# Reading a minibinder's interface with a Cuscuta protease domain

The target is a ubiquitin-like protease family profile domain-containing protein from Cuscuta subgen. Cuscuta, possibly just one domain of it: MTLIPYNTGNHWVLVAIDMAAETIYYLDSLGGIPSKDLEEIMNQGVTINHAQKSKKRLNLKWVRVMCPKQTGGVECGCFVMKYMKDIVSDVNRLK

The starting minibinder has 83 residues: MSEEEMFRKNMKIQKELMKAGFLAMILGENVIIYPKSISKKNVKAARKIVKKHFKKVKEIKGSKGYPAFLADGVIFFIRPMPQ

Computed backbone of the complex, before any changes:
């Protein structure tokens, strides 16, 4: 999983890319939504890198996350990575 | 209720859970609750908090056999606190 810090202009958010799950996590301590510009840039960058390594079509999903601590984005990203591997498979079974 | 309205409601529930001594994470449409220990007392306390915000709360089997609550399409998973 790749972690990319991003400044929205007034605060920092974290973008966490999980290529195996074809999912981009948007971690905004203020509960915001990723801007369309950010979504386009990240989708394009991931799609280009994927096309170089695989011919399979990529279908990215964006998921909003609120971490349990309002600390720096790196600590929240580490928490997300540790717990997402554990919870993501089970959420799919229930939904 | 719209997706944004539900997300904001879950933010309020997250704050209430944390005030009560739980950790809680919002992951998309769902909430993950981390009690200090998994016990009937702690599960019941978490359920009472969730029940304040929904007309119906159903206890279901969650991830890896832990309990969970289903309320208005939102799943509140209970998981052991991270080490």
């Amino acid at each position: 999983m790749t972690l990319i810090p991003y400044n929205t202009g007034n605060h920092w958010v974290l973008v966490a890319i999980d290529m195996a799950a074809e999912t981009i996590y948007y971690l905004d301590s203020l509960g915001g939504i990723p801007s369309k510009d950010l979504e386009e840039i990240m989708n394009q960058g991931v799609t280009i890198n994927h096309a170089q390594k695989s011919k399979k079509r990529l279908n990215l999903k964006w998921v909003r996350v609120m971490c349990p601590k309002q600390t720096g984005g790196v600590e929240c990203g580490c928490f997300v990575m540790k717990y997402m591997k554990d919870i993501v498979s089970d959420v799919n079974r229930l939904k | 209720m719209s997706e944004e309205e539900m997300f904001r409601k879950n933010m309020k529930i997250q704050k209430e859970l944390m005030k009560a001594g739980f950790l809680a994470m919002i992951l998309g449409e769902n909430v993950i609750i981390y009690p200090k220990s998994i016990s009937k007392k702690n599960v019941k306390a978490a359920r009472k908090i969730v029940k304040k915000h929904f007309k119906k709360v159903k206890e279901i089997k969650g991830s890896k056999g832990y309990p969970a609550f289903l309320a208005d399409g939102v799943i509140f998973f209970i998981r052991p606190m991270p080490q």

The binder's first strand pairs with the target strand carrying R64 and M66, and its first helix lies alongside. Other binder side chains meet a largely hydrophobic, helical stretch of the target from F79 to L94.

All structures and binding changes here come from a model's assessment of each variant, and none is measured. Each mutant is made from the baseline, the best design so far. Residues belong to the binder unless marked as the target's.

## 1. F7L, L27F, E29D

Q: F7 rests on target G31, R64 and M66, L27 meets target Y25, V63 and M84, and E29 grazes target K95. True or false: F7L, L27F and E29D together weaken predicted binding.

A: True, it becomes weaker. L7 only skims the surface, F27 shifts to target Y25, V65 and I87, and D29 has no stable partner. The first helix loses target G31, suggesting that leucine is too small.

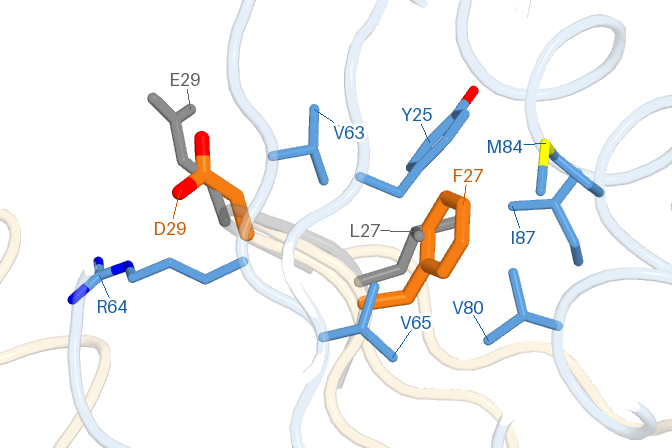
L27F and E29D near target Y25, V65 and I87, with old side chains gray, new ones orange and target residues blue. These views use one predicted model apiece and draw its polar contacts as dashes; the text counts only contacts that most of the models share.

## 2. A24F, K64P, F77Q

Q: A24 brushes target M66 to P68, loop residue K64 pairs with target D86, and strand residue F77 covers target I87, V91 and L94. Do A24F, K64P and F77Q leave binding unchanged?

A: No, predicted binding falls sharply, and no reliable pose emerges. Crowding, a lost salt bridge or a polar group on a hydrophobic patch could each contribute.

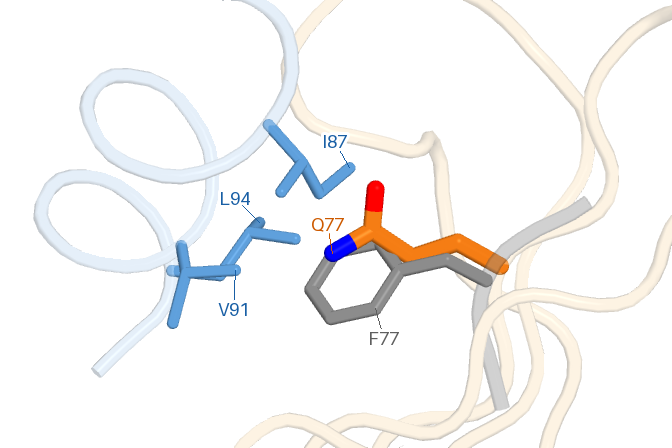
F77Q laid onto the earlier pose, beside target I87, V91 and L94.

## 3. M18E

Q: M18, in the first helix, leans on target P68. Is M18E deleterious to binding?

A: Yes, it is predicted to be severely deleterious. The model cannot place this mutant with confidence, so no contacts explain the result.

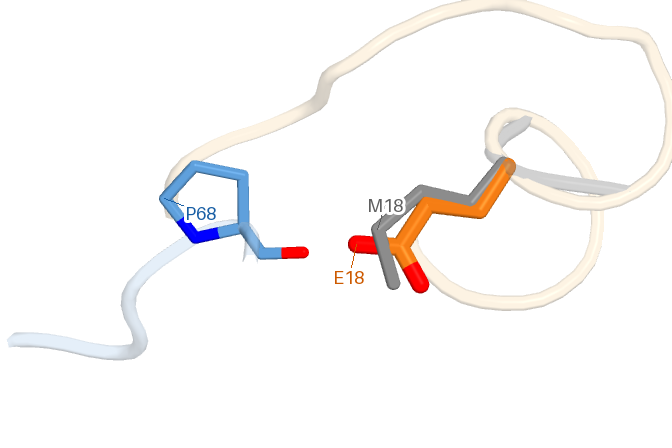
M18E laid onto the earlier pose, beside target P68.

## 4. F7E, M11K, P82K

Q: Helix residues F7 and M11 share target G31 and M66, while loop residue P82 meets target F79 and Y83. Is the effect of F7E, M11K and P82K on affinity positive, negative or null?

A: Negative, the model predicts. K11 keeps target M66, E7 hardly reaches it, K82 has no lasting contact, and E4 loses its salt bridge to target R64. Charges probably substitute poorly for this nonpolar packing.

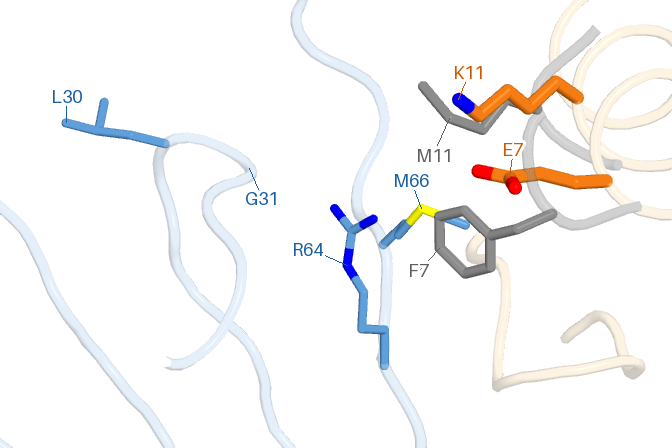
F7E and M11K near target G31, R64 and M66.

## 5. N30Y

Q: N30, in the second strand, just reaches target V91. Would replacing the baseline with the N30Y mutant improve our hit?

A: No, it is a predicted setback. Y30 settles against target I87 and V91, but L27 loses target Y25 and Y34 loses target F79. Those losses may outweigh the gains.

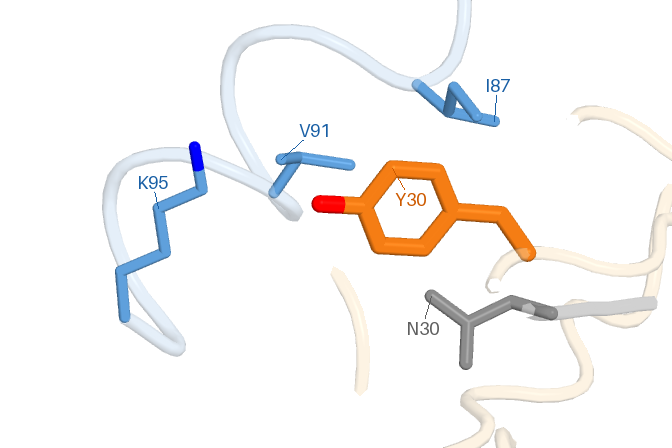
N30Y beside target I87, V91 and K95.

## 6. N30Y, Y34F, G62L

Q: Among the strands, N30 grazes target V91, Y34 lies against target F79, and G62 skims target R93. True or false: N30Y, Y34F and G62L together weaken binding.

A: False, predicted binding strengthens, and this becomes the baseline. Y30 covers target I87 and V91, F34 meets target P68 and Y83, and L62 reaches target D90 and L94, while M18 eases off target P68. Since N30Y alone loses ground, the gain seems to need at least one companion swap, perhaps for broader hydrophobic coverage.

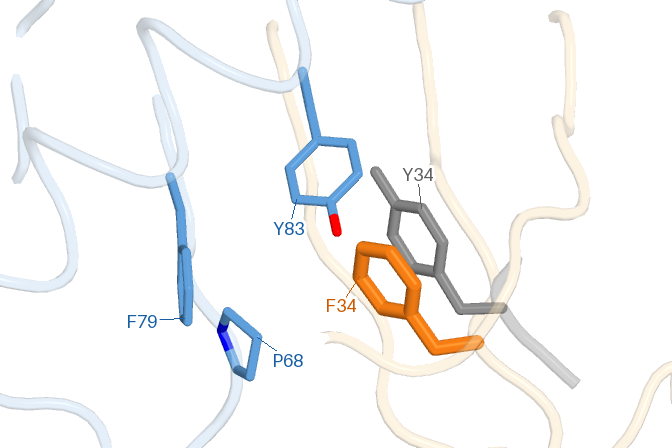
Y34F among target P68, F79 and Y83.

## 7. Q14V, L62T

Q: Helix residue Q14 hydrogen-bonds to the backbone of target M66 and C67, and L62 rests on target D90 and L94. Do Q14V and L62T leave binding unchanged?

A: No, computed binding goes down. V14 touches target M66, but its side chain cannot hydrogen-bond. T62 bonds to target D90 and gives up target L94. The new bond apparently fails to repay these losses.

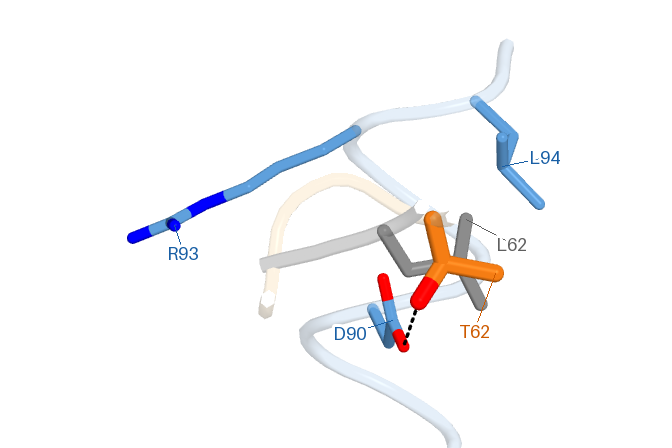
L62T beside target D90, R93 and L94.

## 8. P80K, M81K

Q: In the terminal loop, P80 brushes target Y83 and M81 has no regular partner. Are P80K and M81K deleterious to binding?

A: No, they are predicted to be advantageous, and both join the baseline. The lysines only graze target Y83. Elsewhere Y30 gains target M84, and S63 loses a hydrogen bond to target D90. These contacts offer no clear explanation.

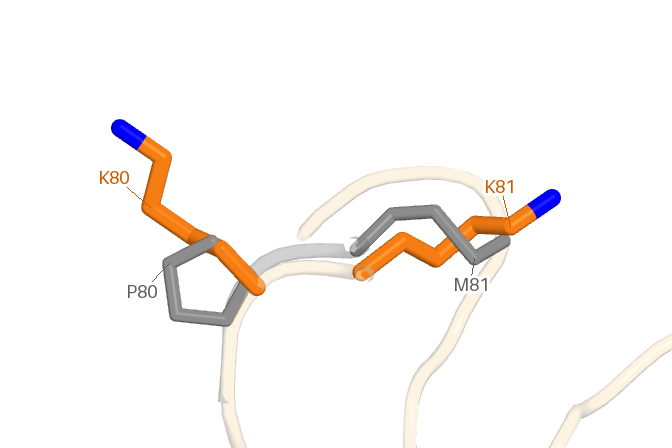
P80K and M81K, with no target residue close enough to draw.

## 9. L27N, L62A

Q: L27 nestles among target V65, V80, Y83 and M84, and L62 covers target D90 and L94. Is the effect of L27N and L62A on affinity positive, negative or null?

A: Negative, by prediction. N27 packs only against target V63, A62 scarcely reaches the surface, and G28 loses its backbone bond to target R64. Removing hydrophobic bulk probably loosens the fit.

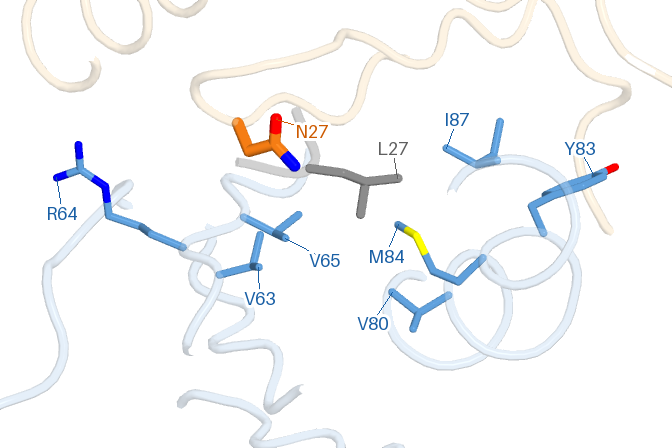
L27N near target V63, V65, V80, Y83 and M84.

## 10. A24P, R79I

Q: A24 lightly touches target M66 to P68, and strand residue R79 forms salt bridges with target D86 and D90. Would adopting A24P and R79I improve our hit?

A: No, it is a large predicted setback, without a dependable pose. Proline may distort the pairing strand, and isoleucine cannot form salt bridges, so either could be responsible.

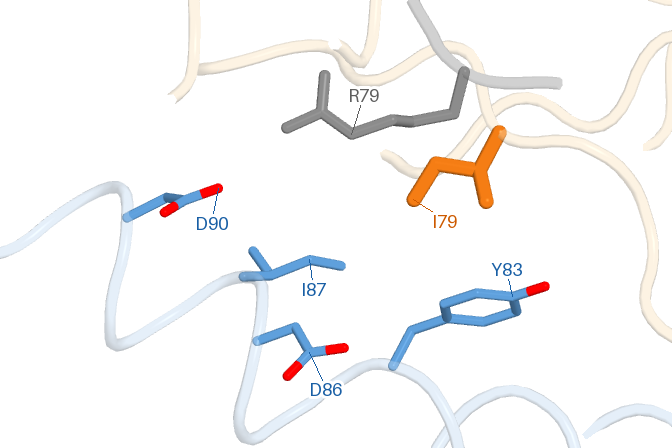
R79I near target Y83, D86, I87 and D90.

## 11. E29T, Y30I, K61R

Q: Loop residue E29 has no stable contact, Y30 spans target M84, I87 and V91, and K61 grazes target R93. True or false: E29T, Y30I and K61R weaken binding.

A: True, modelled binding weakens. T29 and R61 remain peripheral, while I30 keeps target I87 and V91 but misses target M84. Its shorter reach is a plausible cause, though it is not tested alone.

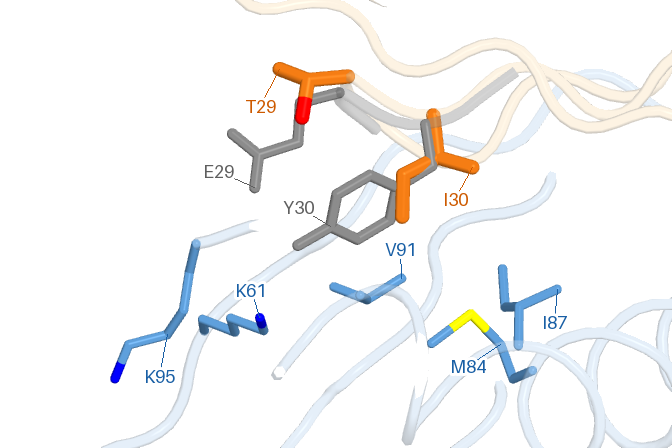
Y30I and E29T near target M84, I87 and V91.

## 12. F7E, Q14V, M25I

Q: F7 covers target G31, R64 and M66, Q14 bonds to target C67, and strand residue M25 sits among target C67, P68, F79, V80 and Y83. Do F7E, Q14V and M25I leave binding unchanged?

A: No, predicted binding drops steeply. E7 retains only target M66, V14 meets target P68, and I25 touches target C76 and F79. Both E4 and G28 lose their bonds to target R64, suggesting that helix and strand loosen together.

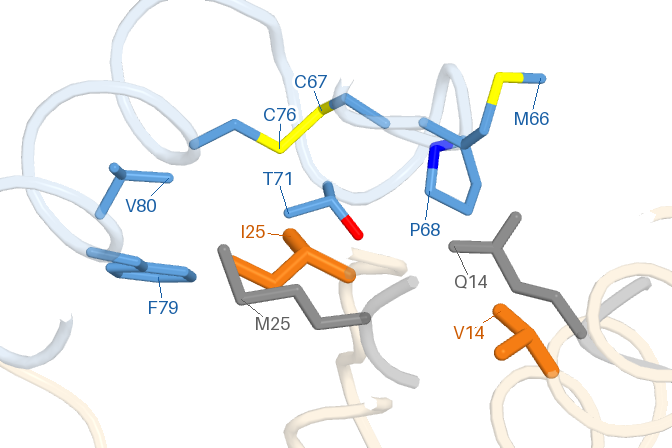
M25I and Q14V near target C67, P68, C76 and F79.

## 13. I26N, E29K, L62V

Q: I26 both packs against target M66 and pairs with its backbone, E29 lacks a steady partner, and L62 meets target D90 and L94. Are I26N, E29K and L62V deleterious to binding?

A: Yes, strongly so in the prediction, which finds no trustworthy pose. Lost hydrophobic packing may matter, but the swaps cannot be separated.

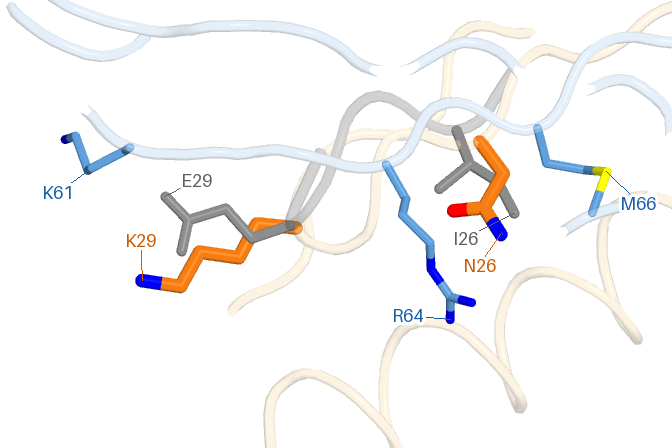
I26N and E29K near target K61, R64 and M66.

## 14. M18E

Q: In the present baseline, M18 only brushes target P68. Is the effect of M18E on affinity positive, negative or null?

A: Positive, the model predicts, and the swap joins the baseline. E18 lies against target K69 and hydrogen-bonds to its backbone. The same swap fares very badly in mutant 3, so the intervening changes may have freed this position for a polar role.

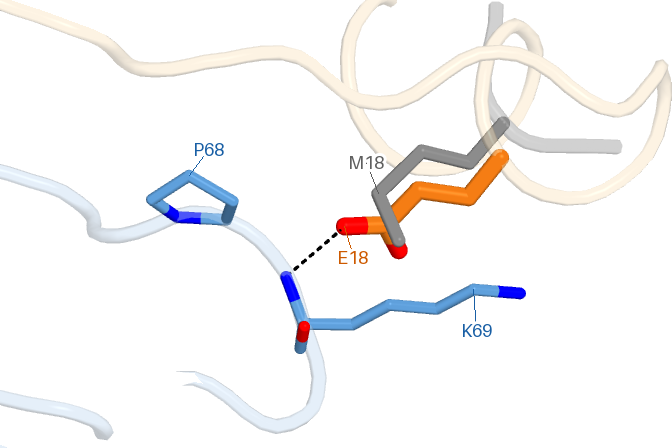
M18E beside target P68 and K69.

## 15. F7L

Q: F7 still spans target G31, R64 and M66. Would trading the baseline for the F7L mutant improve our hit?

A: No, it is a predicted setback. L7 holds only target R64, and M11 loses target G31. This isolated swap supports the idea that the broad aromatic ring helps seat the helix.

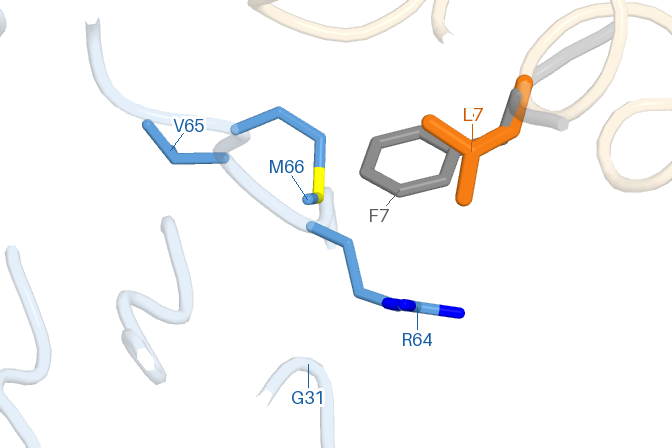
F7L near target G31, R64 and M66.

## 16. E18F, I32V, F77H

Q: E18 bonds to target K69, strand residue I32 meets target Y83 and I87, and F77 covers target I87 and V91. True or false: E18F, I32V and F77H weaken binding.

A: True, predicted binding is far weaker. The binder adopts a different pose, with F18 unengaged, V32 on target I41 and H77 grazing target Q44. Weakening several anchors at once probably destabilizes the earlier arrangement.

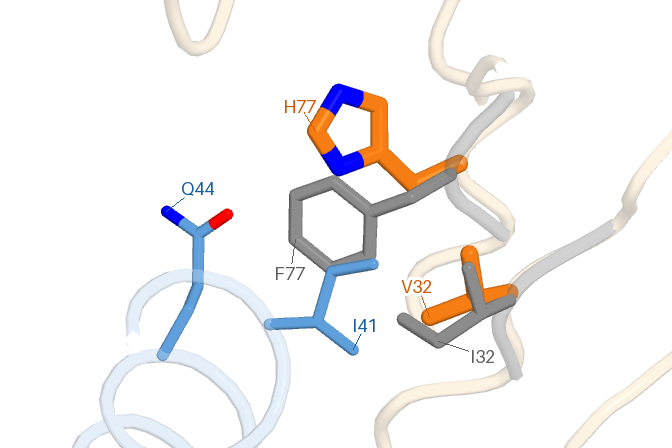
F77H and I32V near target I41 and Q44, with the old binder laid onto the new pose.

## What this target wants

The best design is mutant 14, carrying M18E, N30Y, Y34F, G62L, P80K and M81K. Its interface is confidently modelled, and it is predicted to bind far better than the start.

Its sequence is: MSEEEMFRKNMKIQKELEKAGFLAMILGEYVIIFPKSISKKNVKAARKIVKKHFKKVKEIKLSKGYPAFLADGVIFFIRKKPQ

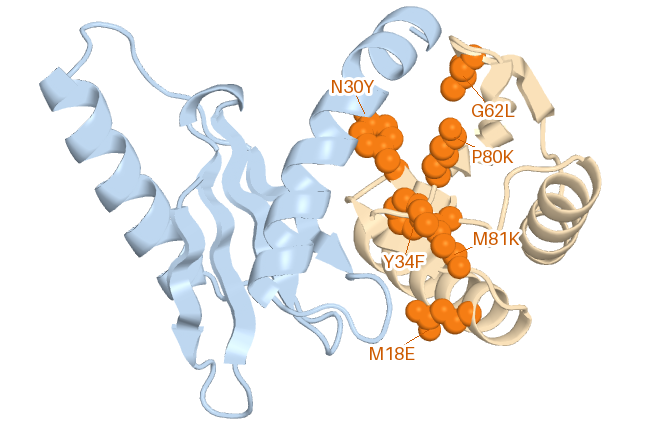
The final complex, with the target pale blue, the binder pale orange and side chains that differ from the start as orange spheres.

The predictions favor a binder strand that pairs through I26 and G28 with target M66 and R64, while hydrophobic M25 and L27 reach toward target V80 and its neighbors. On the first helix, they favor an aromatic ring at 7 and side chains at 14 and 18 that hydrogen-bond to the target backbone, although glutamate at 18 helps only in the later background.

Across target Y83 to L94, the favored design spreads nonpolar surface from Y30, I32, F34, L62 and F77, with positively charged R79 meeting target D86 and D90. Lysines at 80 and 81 help as a pair, for unclear reasons.

The predictions disfavor shrinking or charging position 7, making the hydrophobic anchors smaller or polar, and putting proline in the pairing strand, though most of that evidence comes from combined swaps.